Designing a minibinder for an RNA 2',3'-cyclic phosphodiesterase

The target is RNA 2',3'-cyclic phosphodiesterase from a Planctomycetota bacterium.

Target sequence: MRVFLALRLPEAVAKDLAARAHAALGAHLDELRLVPAANLHVTLHFLGVTGAEVLAGLPAEIERELAGHVPLDLAVRGTGGFPDGRAKRVLWAGVGGEPDALARLGELAAACRRAVAASGHALPEREEPFVPHVTIARSRAGLPAPRAWRELALDLRWRAERVELLESQQVEGRTRYPSLSAHALG

Starting binder: MKNYYKGEEELFSKFKEKVGEVSSYSEEEYELLYRIALNMFAHDNGGSFSSSDADSFLTYVYFLFIVDGQDLEEFDSEDISYYLGLEVEFVED

Backbone model:
């Protein structure tokens, strides 16, 4: 089972972001695979393939490590793409907020990593930087970032109130992210 | 596995170590995904690849499979054919 810990965007914010992305990318929809509004999220920690023993214990470890963490006031802000260079295979929106909210977001990601380690799931030998973002679209062939996307002024504010353990599923060619557990902040 | 340059076996081993942090593929599946990723990278890197690109390639792999979380199951047969068919130049250093 492939799983990850994430902040899911609230329905209203997710729909607004998806609509703005669709409008900005509309001329290129035959070249892009847009992420559905229901799937928009900020990944805190990607576990990948995870065994049943870890999954059974993980919700309790998350609850313990998130104790004392409070809701975060965040924004979907900025646009970008990957890889660097002319053609992008991933288009993403950035995560903004006040400096202390962004610092607490980093601490929340670290708490998720500690919960994963405490559950007996292996962590990478080297710690990679936490880079919060929202994946918006993917391109098979690569696409120069459209000007409308590069110039899109995003400032969609939201309050992150829970961390979810999500499963990554492929069902009839569609990606789905059912929630295995949800953990309130504050 | 078809070698394009000296040291590719070491690069493939590093690829498996990195992607293996989040995946559990067979050797054949790792070879397929490695070739797809290498062709994508070389194509995006001006159409060529050499051993001096190895660190950049592994950074590209990190972002694609760990940060973006792409999985081999997300590549349909048309994707696989497309990526394996990319015209890229592999050069020796």
């Amino acid at each position: 089972m492939r799983v990850f810990l994430a902040l899911r965007l609230p329905e209203a914010v997710a729909k607004d972001l998806a609509a703005r992305a669709h409008a900005a990318l509309g001329a290129h929809l035959d070249e892009l695979r847009l992420v559905p509004a229901a799937n928009l999220h900020v990944t805190l920690h990607f576990l990948g393939v995870t065994g049943a023993e870890v999954l059974a214990g993980l919700p309790a470890e998350i609850e313990r490590e998130l104790a004392g963490h409070v809701p975060l006031d965040l924004a979907v802000r900025g646009t970008g793409g990957f890889p660097d260079g002319r053609a992008k295979r991933v288009l993403w929106a950035g995560v903004g907020g006040e400096p202390d909210a962004l610092a607490r977001l980093g601490e929340l990601a670290a708490a998720c990593r500690r919960a994963v380690a405490a559950s007996g799931h292996a962590l990478p030998e080297r710690e990679e930087p936490f880079v919060p973002h929202v994946t918006i679209a993917r391109s098979r062939a690569g696409l120069p970032a459209p000007r409308a996307w590069r110039e899109l002024a995003l400032d969609l504010r939201w309050r992150a109130e829970r961390v979810e353990l999500l499963e990554s599923q492929q069902v009839e060619g569609r990606t789905r992210y059912p929630s295995l557990s949800a953990h309130a902040l504050g | 596995m078809k070698n394009y340059y000296k040291g590719e076996e070491e690069l493939f081993s590093k690829f498996k170590e990195k992607v293996g942090e989040v995946s559990s593929y067979s050797e054949e599946e790792y070879e397929l995904l490695y070739r797809i990723a290498l062709n994508m990278f070389a194509h995006d890197n001006g159409g060529s690849f050499s051993s001096s690109d190895a660190d950049s390639f592994l950074t590209y792999v990190y972002f694609l499979f760990i940060v973006d979380g792409q999985d081999l199951e997300e590549f349909d047969s048309e994707d696989i054919s497309y990526y394996l068919g990319l015209e890229v130049e592999f050069v020796e250093d």

Every structure and effect described here comes from computational prediction, and no binding was measured.

The first variant combines V22T and Y83W. In the binder's first helix, V22 rests on the target's F46 and G48 and forms a backbone hydrogen bond with its V49. In the fourth helix, Y83 lies against the target's R140 and hydrogen-bonds to its backbone. Is this a predicted upgrade or downgrade? A large downgrade. No reliable binding pose emerges. Threonine may be too polar for its patch, or tryptophan too bulky.

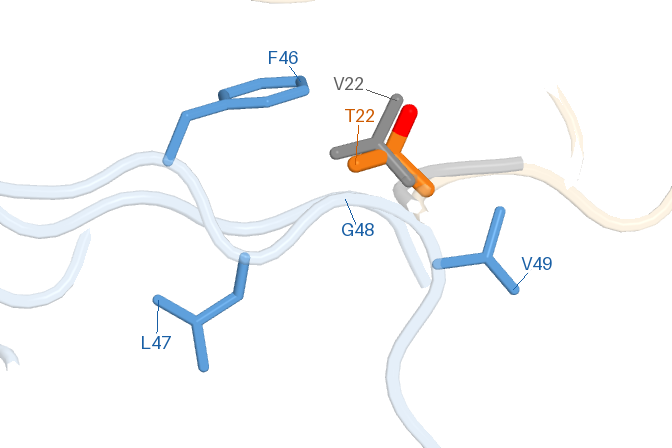
V22T beside the target's F46, L47, G48 and V49, with the old side chain gray, the new one orange and target residues blue. Only one of the repeated predictions is pictured each time, with dashes for its possible hydrogen bonds; some don't hold up in repeat predictions, and the text doesn't count them.

Next come I66F and E78D, in the third and fourth helices. The old residues only graze the target, at F46 and R140 respectively. Is this bad news for predicted binding? Yes, very bad. F66 reaches the target's P124, but D78 makes no lasting contact, and the binder's Y60 and D76 lose their bonds to the target's R89 and R140. The larger ring may shift the binder.

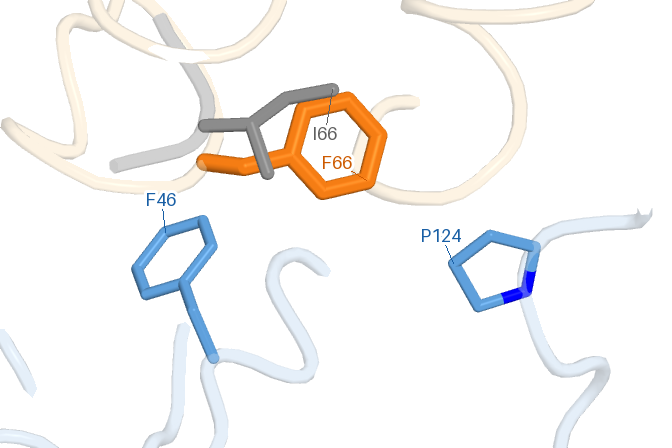
I66F with the target's F46 and P124.

F65Y and V67L alter third-helix residues that brush the target's F46 and H133, respectively. Is the predicted effect enhancing, neutral or detrimental? Detrimental. Y65 stays marginal and L67 settles against H133, while the binder's E74 leaves the target's Q170. The extra contact with H133 apparently does not offset the cost.

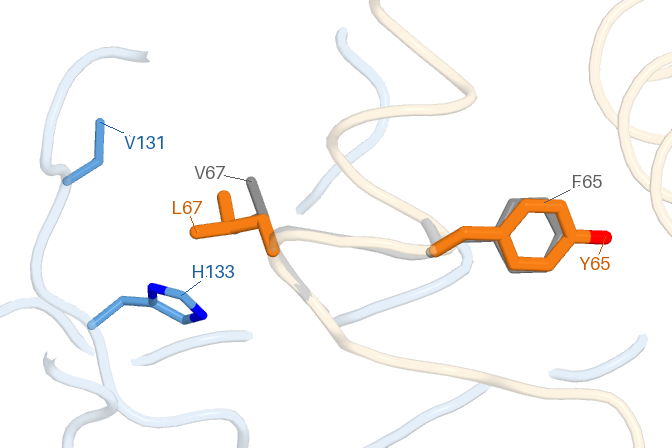
V67L and F65Y with the target's V131 and H133.

E21V changes a first-helix residue lying on the target's P124, and D55E a third-helix residue with no stable contact. Should we expect an upgrade or a downgrade? An upgrade. V21 covers the target's A122, L123 and P124, a nonpolar stretch that plausibly prefers valine to a charge. E55 remains unengaged, though the binder's K18 gains a salt bridge to the target's E127. Both mutations enter the running best.

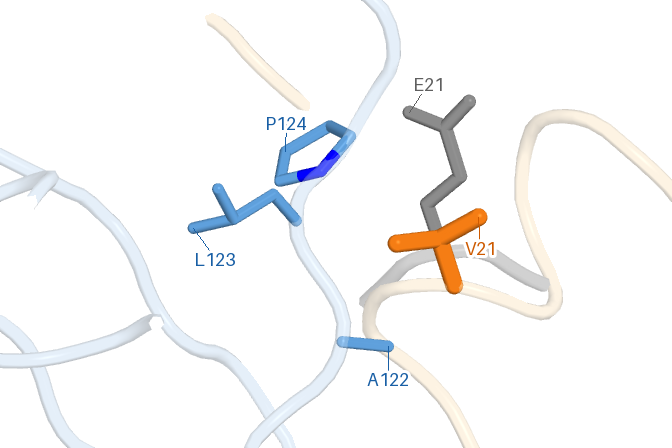
E21V with the target's A122, L123 and P124.

In the running best, I66 now sits against the target's P124, and the loop residue E73 skims its Q170. Are I66M and E73F bad news for modelled binding? Yes, by a wide margin. Both new side chains make only glancing contact, and the binder's Y62 and F63 part from the target's E127 and E128. Flexible methionine may support this region less well than branched isoleucine.

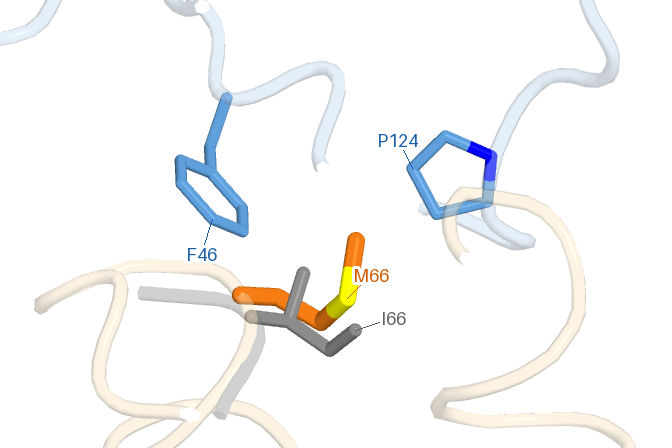
I66M with the target's F46 and P124.

The binder's M40, in the second helix, leans on the target's R89, while Q70, in a loop, grazes the target's R2, V90 and R138. How would you classify the computed effect of M40L with Q70R? Strongly detrimental. L40 keeps its contact, but R70 brings positive charge near the target's R33 and R138, making repulsion a likely cause.

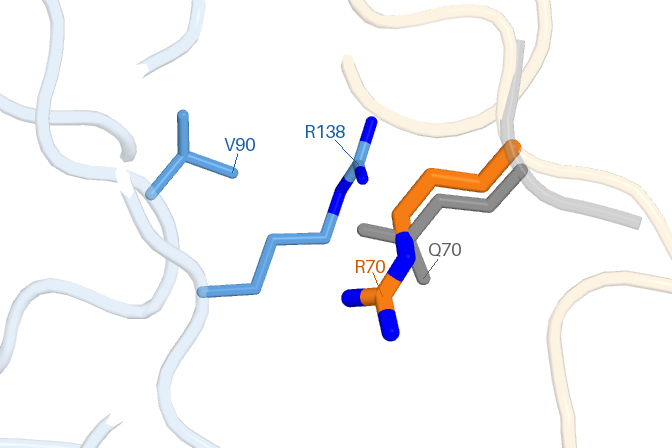
Q70R with the target's V90 and R138.

I66M returns with Y83M, changing the residues against the target's P124 and R140. Is the prediction an upgrade or a downgrade? A steep downgrade. The methionines keep those partners, but M83 lacks tyrosine's hydroxyl, and the hydrogen bond to the R140 backbone disappears. That loss may contribute, although I66M has already appeared in a poor variant.

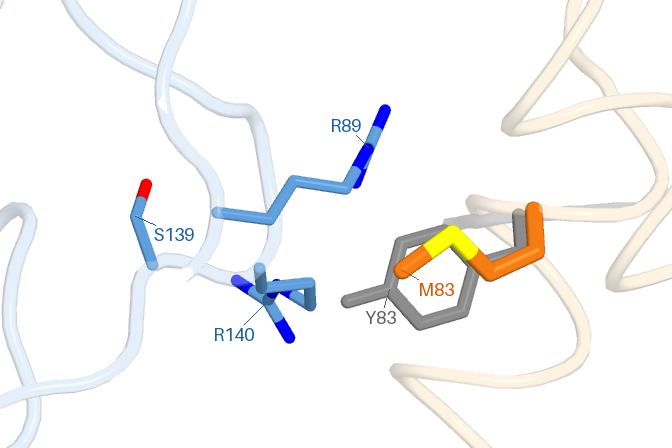
Y83M with the target's R89, S139 and R140.

The binder's L64, in the third helix, touches the target's F82, and the loop residue E74 touches its Q170. Do L64Y and E74L spell trouble for predicted binding? Yes, serious trouble. Both contacts survive, yet the binder's Y60 loses its hydrogen bond to the target's R89. Tyrosine may crowd the F82 patch, though the contacts do not settle the cause.

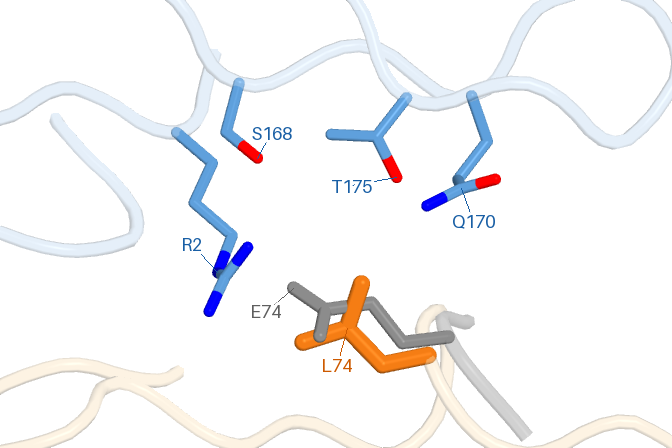
E74L with the target's R2, S168, Q170 and T175.

Y82D and Y83R replace neighboring fourth-helix tyrosines. Y82 covers the target's R140 and A141, and Y83 bonds to the R140 backbone. Is the expected effect enhancing, neutral or detrimental? Detrimental. R83 preserves the hydrogen bond but approaches the target's positively charged R89, and D82 falls out of contact. Repulsion and lost ring packing could both matter.

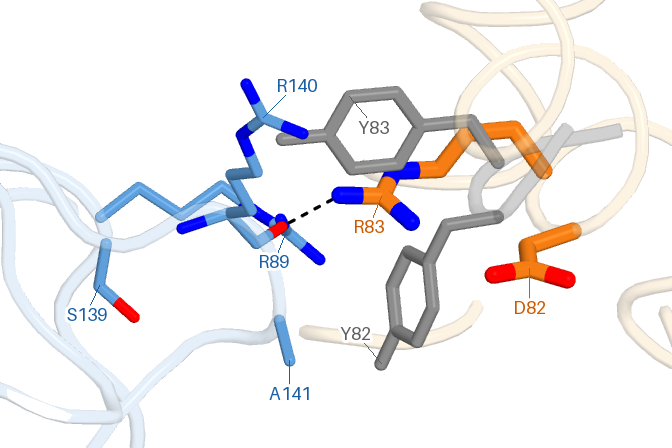
Y83R and Y82D with the target's R89, S139, R140 and A141.

I66Q and E73D revisit the binder residues that rest on the target's P124 and skim its Q170. Is this an upgrade or a downgrade for predicted affinity? A large downgrade. Q66 leaves P124, D73 remains peripheral, and new salt bridges elsewhere do not compensate. Aromatic, flexible and polar replacements at 66 have all fared poorly, suggesting that isoleucine's shape matters, although none was tested alone.

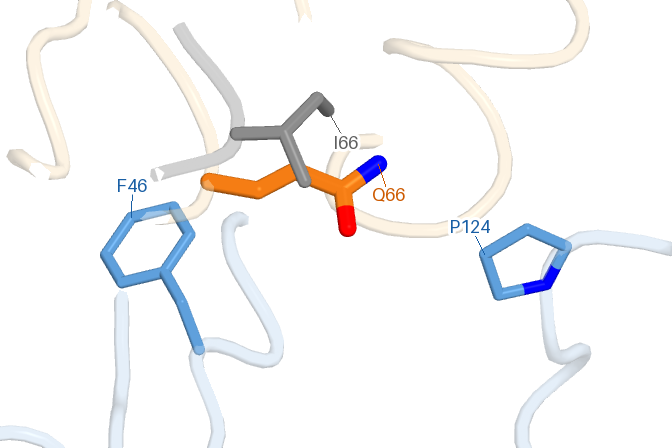
I66Q with the target's F46 and P124.

S23K alters a loop residue just touching the target's V49, and D44R a second-helix residue salt-bridged to its R89. Is that bad news in the model? Yes, very bad. The binder has no dependable placement. The charge reversal at 44 probably turns attraction into repulsion, though S23K may share responsibility.

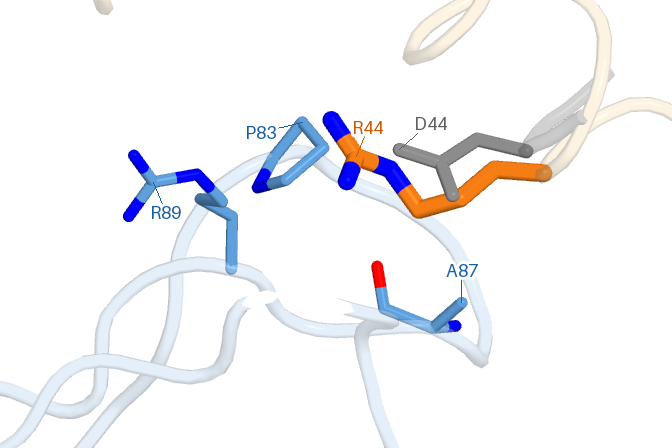
D44R with the target's P83, A87 and R89.

In the third helix, Y60 lies on the target's F82 and P83 and hydrogen-bonds to its R89, while D68 bonds to the target's T135 and pairs with its R138. How should Y60M with D68L be classed for predicted affinity? Severely detrimental. Again no convincing pose appears, presumably because neither nonpolar side chain can replace those polar bonds.

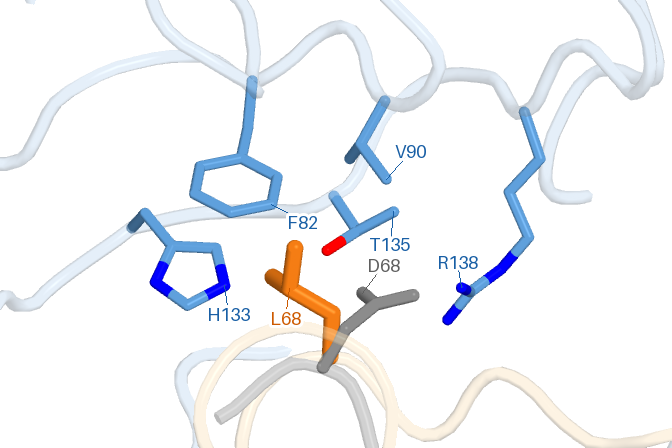
D68L with the target's F82, V90, H133, T135 and R138.

E74D shortens the loop residue against the target's Q170, and F90Y changes a loop residue with no persistent contact. Does the model see an upgrade or a downgrade? An upgrade. D74 hydrogen-bonds to Q170, so the shorter side chain may place its carboxylate better. Y90 stays off the interface, with its contribution unknown. The running best takes both mutations.

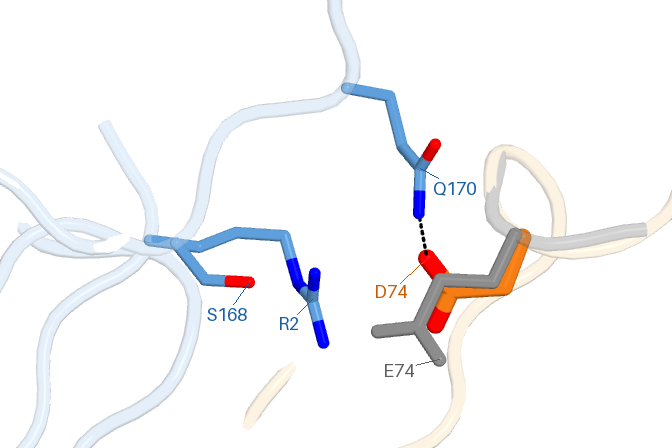
E74D with the target's R2, S168 and Q170.

The binder's K18, in the first helix, now sits near the like-charged R126 of the target, while the loop residue F75 has no regular partner. Are K18L and F75Y bad news for predicted binding? No, good news. L18 packs against R126, and the binder's E55 gains a salt bridge and a backbone hydrogen bond with that arginine. Relieved repulsion is a plausible reason, since Y75 remains unengaged. Both mutations are carried forward.

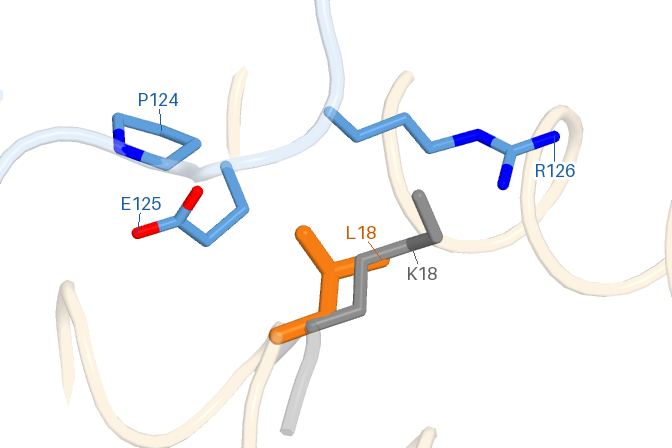
K18L with the target's P124, E125 and R126.

L58F enlarges a third-helix residue grazing the target's R126. D74G removes a side chain that now pairs with the target's R2 as well as bonding to its Q170. Is the computed effect enhancing, neutral or detrimental? About neutral. F58 lies against R126, while G74 only brushes the target's R33. The gain may balance the loss, or both may matter little. The running best stands.

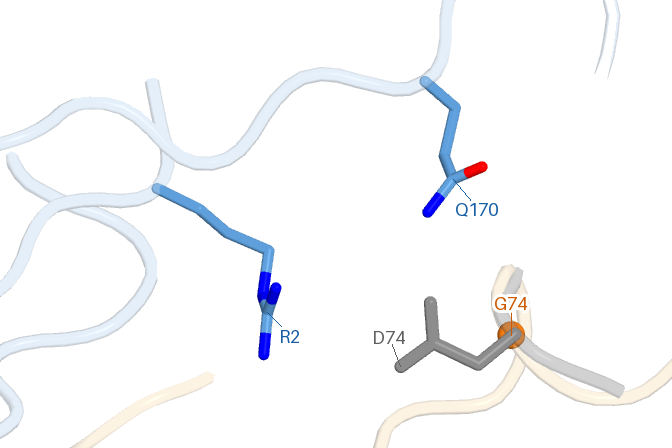
D74G with the target's R2 and Q170.

M40Q changes the residue leaning on the target's R89, and D71Y a loop residue salt-bridged to its R2. Is this a predicted upgrade or downgrade? Neither, a sideways move. Q40 holds its contact, and Y71 spreads over the target's R2, F46 and G48. That packing may offset the lost salt bridge and the binder's lost G69 backbone bond to R2. Neither mutation is kept.

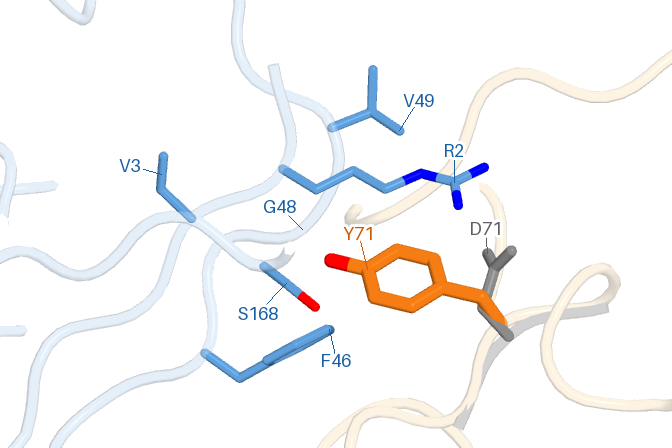
D71Y with the target's R2, V3, F46, G48, V49 and S168.

D71W and Y83E replace the binder residues bonded to the target's R2 and R140. Is this bad news for expected binding? Yes, very bad. W71 turns up by the target's R89 and R138, and E83 pairs with R89 as the binder's D44 loses its packing there. The binder seems to have shifted, perhaps through tryptophan's bulk or the new acid's pull toward R89.

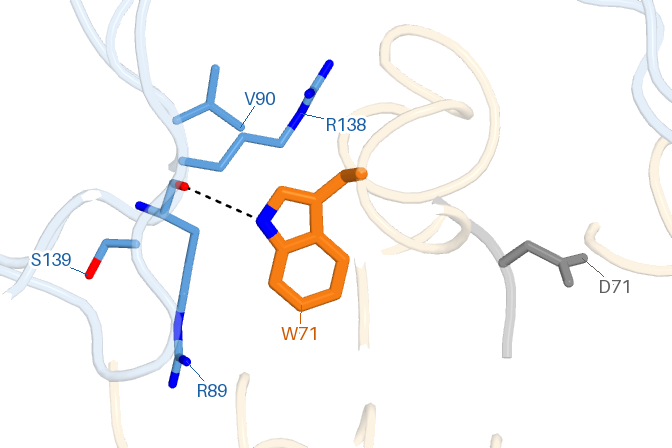
D71W with the target's R89, V90, R138 and S139, with the old binder overlaid on the new pose.

The best design overall carries K18L, E21V, D55E, E74D, F75Y and F90Y. It is predicted to bind far better than the start, and its interface is modelled with confidence.

Final binder: MKNYYKGEEELFSKFKELVGVVSSYSEEEYELLYRIALNMFAHDNGGSFSSSDAESFLTYVYFLFIVDGQDLEDYDSEDISYYLGLEVEYVED

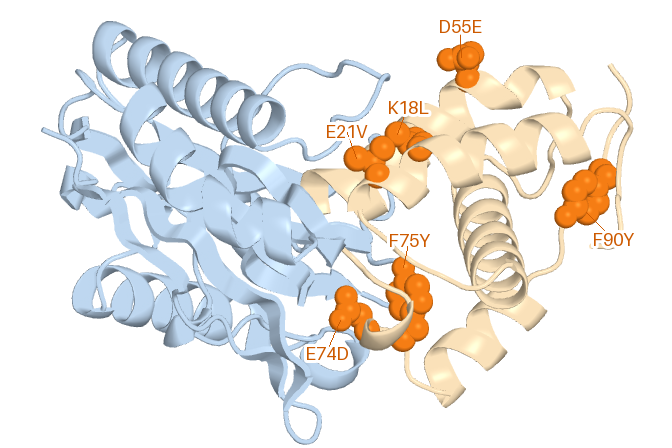
The final complex, with the target pale blue, the binder pale orange and side chains that differ from the start as orange spheres.

What does this target want? Because mutations came in pairs, each position's role is an inference. The predictions favor nonpolar binder side chains at L18, V21, V22 and I66, facing the target's F46 to V49 strand and its A122 to R126 loop. They also favor keeping Y60, F63 and L64 against the target's F82, and tyrosines at 82 and 83 against its R140.

Around these, the predictions favor acids facing the target's arginines: D44 for R89, E55 for R126, D68 for R138, and D76, E78 and D79 for R140. The acids at 71 and 74, facing the target's R2, look more negotiable, since variants with tyrosine at 71 or glycine at 74 hold level. The changes to avoid are positive charge near those arginines, removal of the polar groups at 60 and 68, and replacement of I66 or Y83.